User: The target is a Eubacteriales [ribosomal protein bS18]-alanine N-acetyltransferase. Where does this 74-residue minibinder sit on it?

Target: MVIRKASKEDIEAIYAIEVDSFSVPWSLESITKELENPVAYYLIAEEEGQVLGYAGLWDVVGEGQITNIAVRPSGRRKGIGKQLVDGLIAYGKEKNLEVLILEVRASNTPAINLYTGTGFTDIGRRKNYYTKPTEDAILMAYSIN

Starting binder: HLSARERAAVFEYFLSYLREFIRFYRLDPELLPDHSDRLAAADTLQEFKDGEDGSVAELERKFAGVIARVRALQ

Here is the predicted structure of the unmutated complex.
């Protein structure tokens, strides 16, 4: 298992994971632009030449806003999600970001447990943050300072 | 000009719009297909945070597009 920075060669693999993971996946064009985004940082998880997951964040004035974390079904239960989150934390520390922040559906217990296990804490709740269906978000943060 | 308390309040006000921009982008990238206004606004807010003598007027000018798009989606 290798955690490495995403590059242009990874665009199609990221898109495939997006299509499998989200009801409104990012387009190939959006993923391409995202990898060129100067404030974005994306990691991929690779095993034996196969991309199994990716994660990224935006540096928003010293605040790391986690954008996406996704793992293929075939890569689940191998700790890939944790390794990707740990990789973003390591990047945030290297860049001297102040905090990492994310939003997650209140009902997404597996994701909340993942984030808690990596050291994120619950810092708040935003009512009706998500749509289709309407659902609160839990705001979680990892303080770097 | 601004006290430390006032600068913190100004910073948090504009940062909140960047957070909302990201929220809508994560929900559906097609809602916010162009990032140029956000990038310019973030740069200006960084300069303000760094203690350089950035003005609130410059922040308002640089954030106008971001604020308008976010408010239209709320």
């Amino acid at each position: 298992m290798v955690i490495r920075k995403a590059s242009k060669e990874d665009i199609e693999a990221i898109y495939a994971i997006e299509v499998d993971s989200f009801s409104v996946p990012w387009s190939l064009e959006s993923i391409t632009k995202e990898l060129e985004n100067p404030v974005a940082y994306y990691l991929i998880a690779e095993e034996e030449g196969q991309v199994l997951g990716y994660a990224g964040l935006w540096d928003v004035v010293g605040e790391g806003q986690i954008t996406n974390i996704a793992v293929r079904p075939s890569g689940r239960r191998k700790g890939i999600g944790k390794q990707l989150v740990d990789g973003l934390i390591a990047y945030g520390k290297e860049k001297n970001l102040e905090v990492l922040i994310l939003e997650v559906r209140a009902s997404n217990t597996p994701a909340i447990n993942l984030y808690t296990g990596t050291g994120f804490t619950d810092i708040g709740r935003r009512k009706n943050y998500y749509t289709k269906p309407t659902e609160d978000a839990i705001l979680m943060a990892y303080s770097i300072n | 000009h601004l006290s430390a308390r006032e600068r913190a309040a100004v910073f948090e006000y504009f940062l909140s719009y960047l957070r909302e921009f990201i929220r809508f982008y994560r929900l559906d990238p097609e809602l916010l297909p162009d990032h140029s206004d956000r990038l310019a606004a973030a740069d200006t807010l960084q300069e303000f945070k760094d203690g350089e003598d950035g003005s609130v007027a410059e922040l308002e000018r640089k954030f106008a597009g971001v604020i308008a798009r976010v408010r239209a989606l709320q």

Expert: It lies across target strands bearing Trp58, Val60, Glu63, Gln65, Glu103 and Arg126, and loops bearing Trp26, Val61, Glu98 and Tyr129. All structures and mutation effects here are inferred from computation, not measured. Each candidate mutates the template, the best binder so far.

User: Binder Arg23 touches target Tyr129 near the like-charged Arg126, and Lys49 pairs with target Glu98. Is R23L/K49H expected to enhance or reduce affinity?

Expert: Expected to reduce it. No reliable binding arrangement emerges, and neither mutation can be blamed individually.

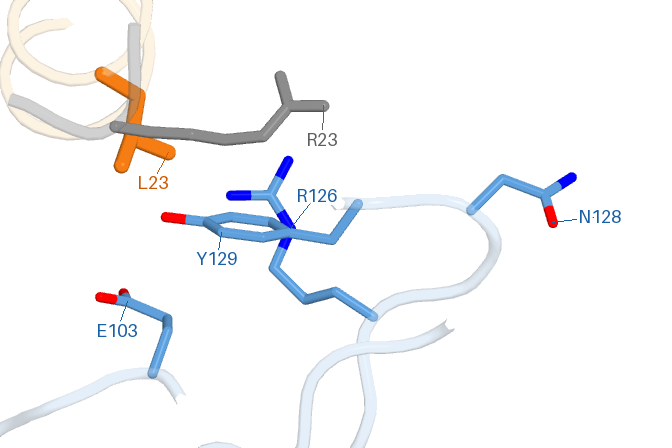
R23L is overlaid on the template pose near target Arg126 and Tyr129, with the old side chain gray, the new orange and target residues blue. Each close-up shows one of several predicted models, with close polar atoms joined by dashes; the text goes by what most predictions agree on, which may be fewer bonds.

User: Binder Phe11 rests against target Val61. Does F11W/K49H, again replacing that lysine, improve or worsen binding?

Expert: It worsens predicted binding and leaves the placement uncertain. K49H appears in both losses, but never alone.

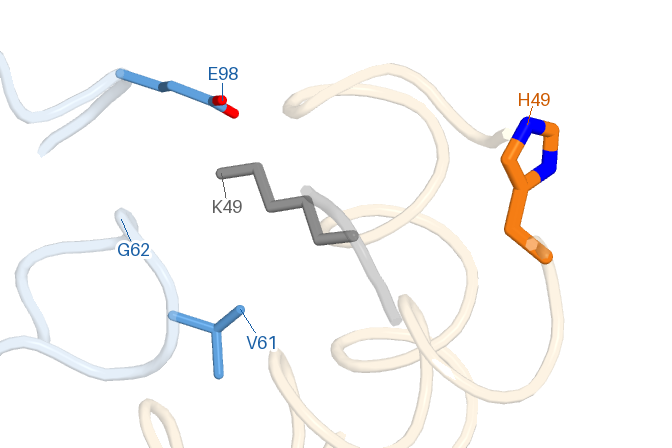
K49H is overlaid on the template pose near target Val61 and Glu98.

User: Binder Arg26 salt-bridges target Glu103 and hydrogen-bonds to the target backbone at Ile66, Thr67 and Glu103. Is the R26L candidate going to bind worse?

Expert: Yes, it is predicted to, with no dependable docking. Leucine can make none of those polar bonds, which probably explains the loss.

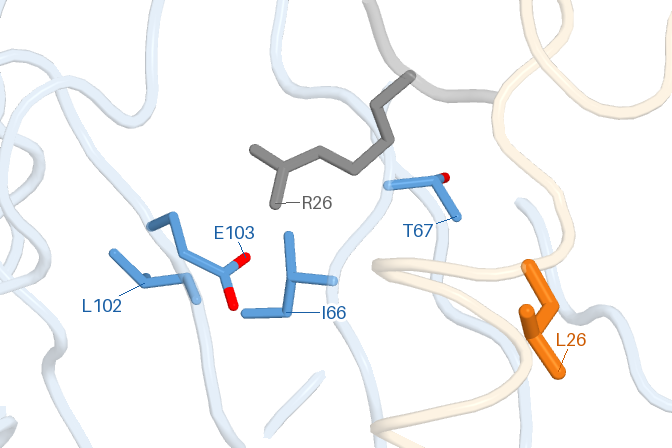
R26L is overlaid on the template pose near target Ile66, Thr67 and Glu103.

User: Binder Ile22 nestles against target Trp58, Val60 and Gln65, and Leu45 against target Val61. With I22L/L45Y, would the binder hold more firmly?

Expert: No, less firmly in the prediction, and its position is unclear. Either new shape might fit poorly.

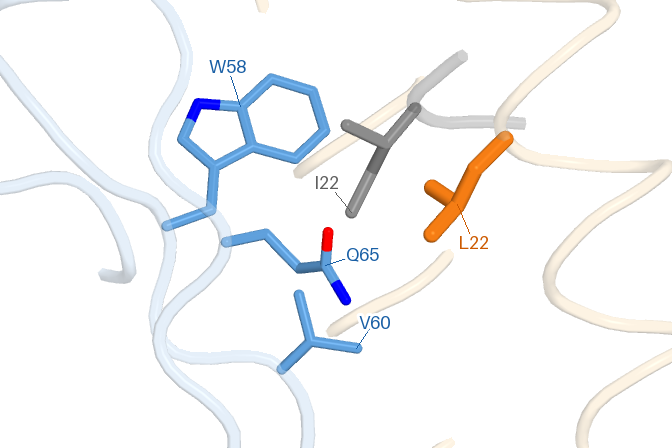
I22L is overlaid on the template pose near target Trp58, Val60 and Gln65.

User: Binder Gln46 meets target Val61, while Arg23 lies against target Tyr129. Should R23F/Q46V raise or lower affinity?

Expert: It is expected to lower it. Without a trustworthy complex, contacts cannot explain why.

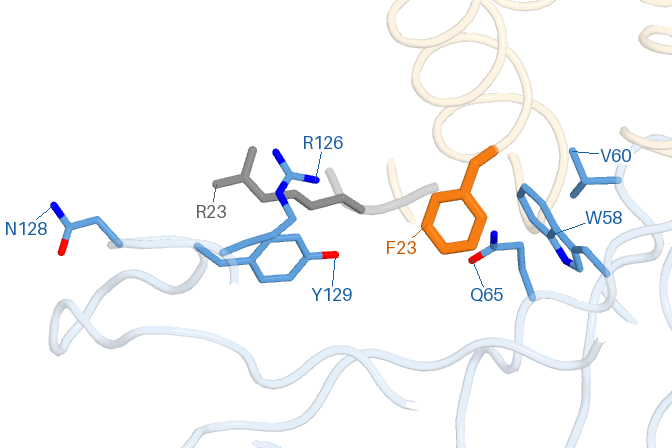
R23F is overlaid on the template pose near target Arg126 and Tyr129.

User: Does R26K, replacing the first-helix arginine paired with target Glu103, help or hurt binding?

Expert: It greatly improves predicted binding and becomes the template. Lys26 keeps that salt bridge and the bond to target Ile66's backbone, adding hydrogen bonds with target Gln65 and Trp26. Binder Glu30 also gains one to target Ser30. Given leucine's loss, this site seems to favor positive charge, with lysine's compact tip fitting better.

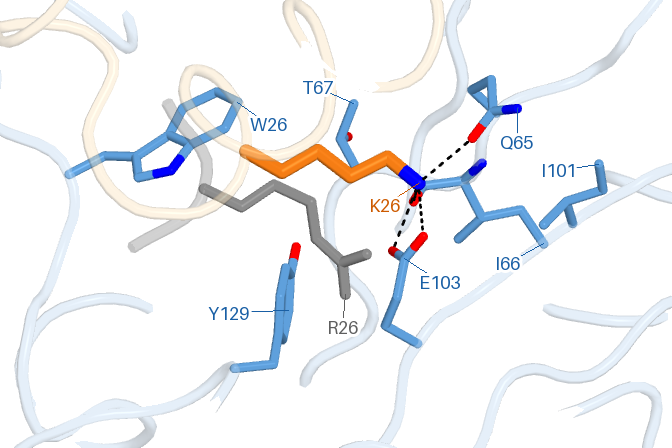
R26K is shown among target Trp26, Gln65, Ile66 and Glu103.

User: Binder Leu18 contacts target Val60, while Tyr25 touches target Trp58 and hydrogen-bonds to target Glu34. Will L18V/Y25L bind worse?

Expert: No, about equally as modelled, so the template stays. Val18 only grazes Val60, and Leu25 keeps the Trp58 contact, suggesting the tyrosine's hydrogen bond is dispensable.

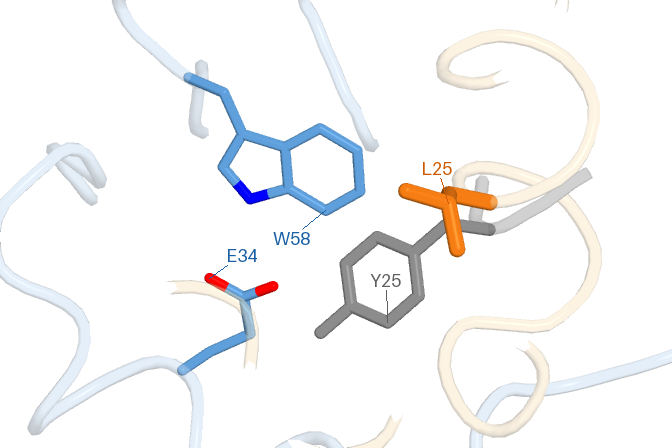
Y25L is shown beside target Glu34 and Trp58.

User: Binder Glu20 salt-bridges target Arg126, and His35 in the binder's loop touches target Trp58. Would E20W/H35V tighten the hold?

Expert: No, the predicted hold is far weaker, with no settled placement. Losing the charge pair, the histidine contact or both could be responsible.

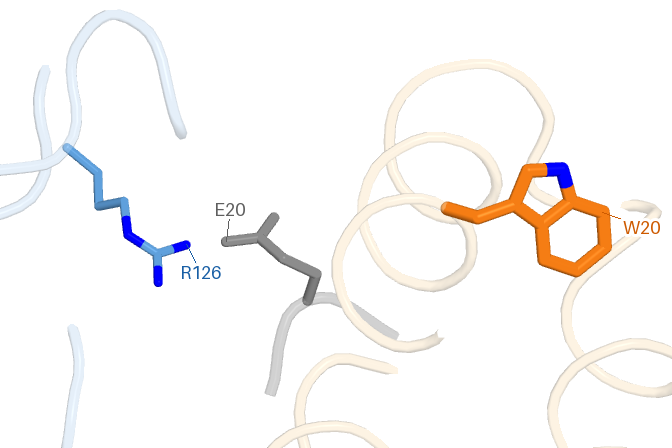
E20W is overlaid on the template pose beside target Arg126.

User: Binder Arg23 now presses against target Arg126 and Tyr129, and Tyr25 still meets target Glu34 and Trp58. Is R23A/Y25I likely to enhance or reduce affinity?

Expert: It is expected to enhance it, and becomes the template. Ala23 keeps both contacts and a backbone hydrogen bond to Tyr129, while Ile25 keeps only Trp58. Relieving charge repulsion with a small residue may help, since the leucine and phenylalanine candidates lose, but all three carry second mutations.

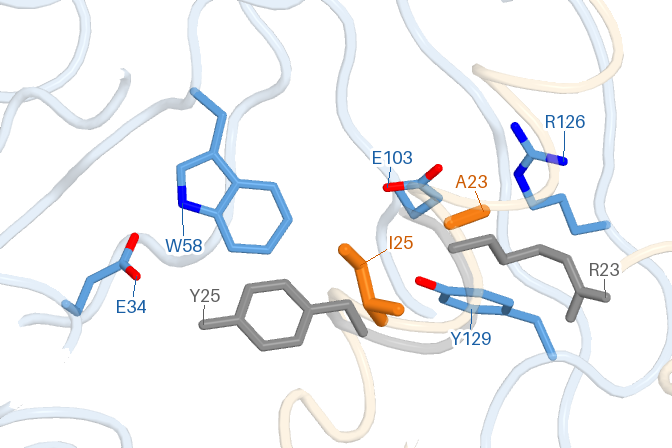
R23A/Y25I is shown with target Glu34, Trp58, Arg126 and Tyr129.

User: Binder Leu15 touches target Glu63, and Pro29 touches target Trp26 and Ser30. Does L15K/P29F improve or worsen binding?

Expert: It sharply worsens predicted binding. Lys15 gains salt bridges to target Glu63 and Glu98, and Phe29 reaches target Glu34 and Trp58, so the new contacts don't explain it. Binder Lys26 loses its packing against target Glu103; perhaps replacing proline disturbs the neighboring loop.

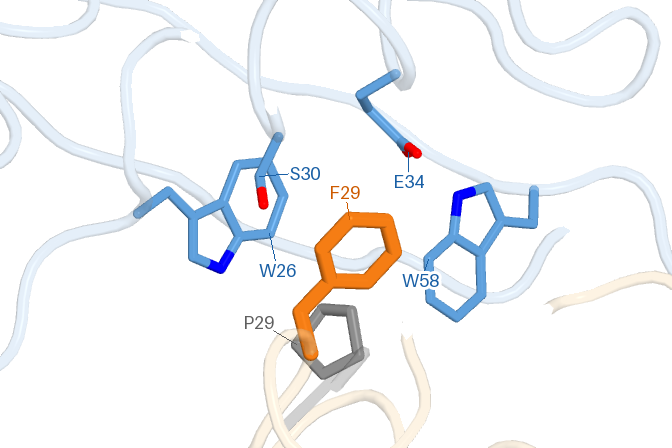
P29F is shown among target Trp26, Ser30, Glu34 and Trp58.

User: Binder Phe21 lacks a consistent contact, and Arg38 in the second helix only skims target Asn37, Val39 and Trp58. Is F21Y/R38F going to bind worse?

Expert: No, better by prediction, and both mutations carry forward. Both new rings meet Trp58, and Phe38 also reaches target Val60. Fuller coverage of this hydrophobic patch probably helps.

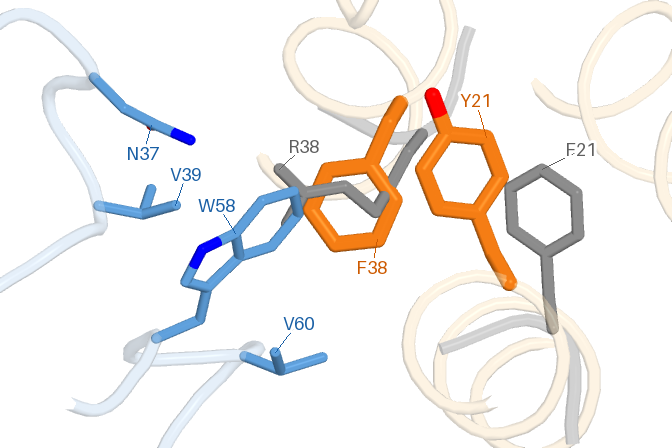
F21Y/R38F is shown with target Asn37, Val39, Trp58 and Val60.

User: Binder Leu39 leans on target Pro38 and Val39. Would L39D hold more firmly?

Expert: No, the computed hold is about the same, and the template stays. Aspartate makes no lasting contact, suggesting this patch contributes little.

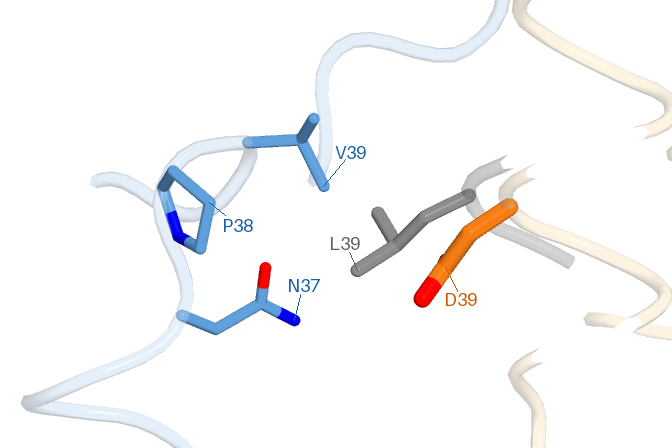
L39D is shown near target Asn37, Pro38 and Val39.

User: Binder Leu45 touches target Val61, and Lys49 pairs with target Glu98. Is L45G/K49L expected to strengthen or weaken binding?

Expert: Expected to do neither, so the template stands. Gly45 loses contact and Leu49 merely brushes Val61. The salt bridge looks dispensable here, so its removal alone may not explain the K49H losses.

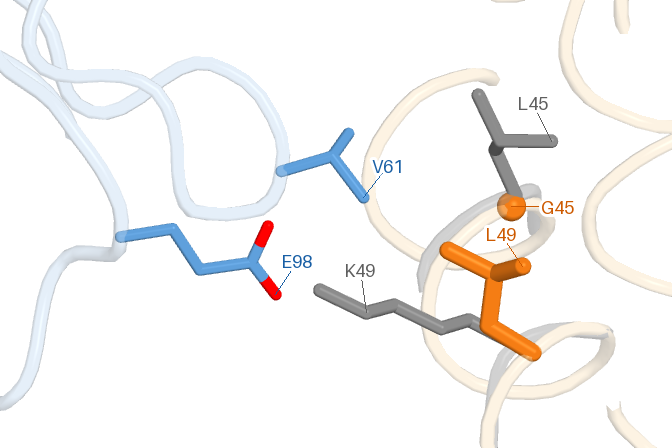
L45G/K49L is shown near target Val61 and Glu98.

User: Binder Glu20 pairs with target Arg126, and Tyr21 rests on target Trp58. Does E20H/Y21E help or hurt?

Expert: It hurts predicted binding. Neither replacement engages the target consistently, and binder Ile25 loses target Trp26. The missing salt bridge and aromatic packing are both plausible causes.

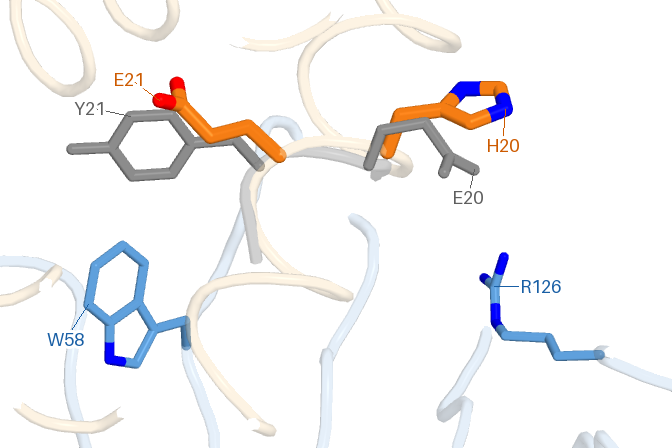
E20H/Y21E is shown with target Trp58 and Arg126.

User: Binder Phe11 contacts target Val61, which binder Ala42 only grazes. Will F11L/A42G bind worse?

Expert: No, about equally in the prediction, leaving the template unchanged. Leu11 loses the contact and Gly42 remains marginal. Binder Leu15 now reaches Val61, possibly compensating.

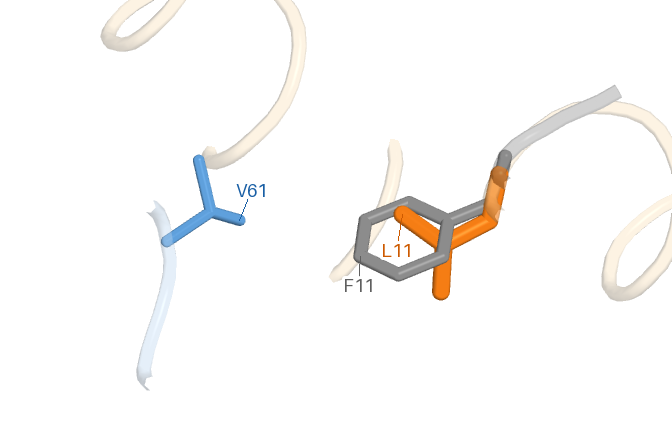
F11L is shown beside target Val61.

User: Binder Leu15 touches target Glu63, Ile25 touches target Trp26 and Trp58, and Phe38 touches target Trp58 and Val60. Would L15R/I25Y/F38Y give a firmer hold?

Expert: Yes, a firmer one is predicted, and this becomes the template. Arg15 salt-bridges target Glu63 and Glu98, touches Val60 and hydrogen-bonds to target Val61's backbone. Tyr25 regains its bond to target Glu34, while Tyr38 keeps Trp58 but loses Val60. The added polar bonds may explain the gain, though no mutation is isolated, and Lys15 forms the same bridges in a losing candidate.

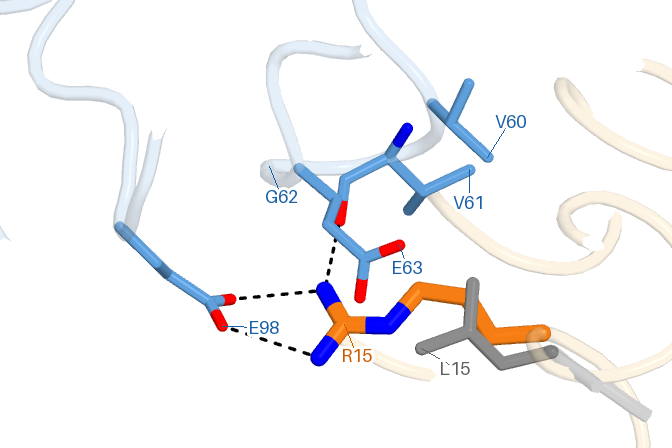
L15R is shown among target Val60, Val61, Glu63 and Glu98.

User: Which design ranks best overall?

Expert: That one, with far better predicted binding than the start. Its net mutations are L15R/F21Y/R23A/R26K/R38Y.

Final binder: HLSARERAAVFEYFRSYLREYIAFYKLDPELLPDHSDYLAAADTLQEFKDGEDGSVAELERKFAGVIARVRALQ

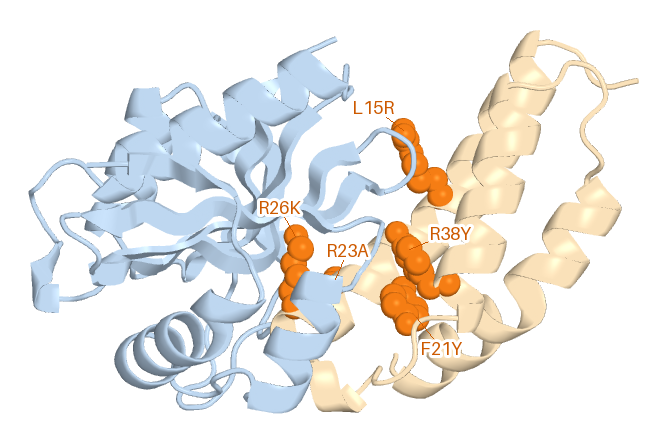
The final complex shows the target pale blue and the binder pale orange, with side chains that differ from the start as orange spheres.

User: What does this target want from a binder?

Expert: The predictions favor an interface carried mainly by the first helix. The clearest preference is lysine at binder position 26, reaching target Glu103, Gln65 and nearby backbone. Around target Trp58 and Val60, they favor hydrophobic cover from binder Ile22 and aromatic rings at 21 and 38, while position 25 accepts tyrosine, leucine or isoleucine.

Combined mutations also suggest matching the target's charges: binder Arg15 by target Glu63 and Glu98, and binder Glu20 and a small, neutral residue at 23 by target Arg126. Binder positions 11, 18, 39, 42, 45 and 49 tolerate some substitutions with little effect.

The predictions disfavor leucine at binder position 26. Less certainly, because those mutations come in pairs, they also disfavor bulky hydrophobic residues at 23, histidine at 49, and replacing binder Glu20 or Pro29.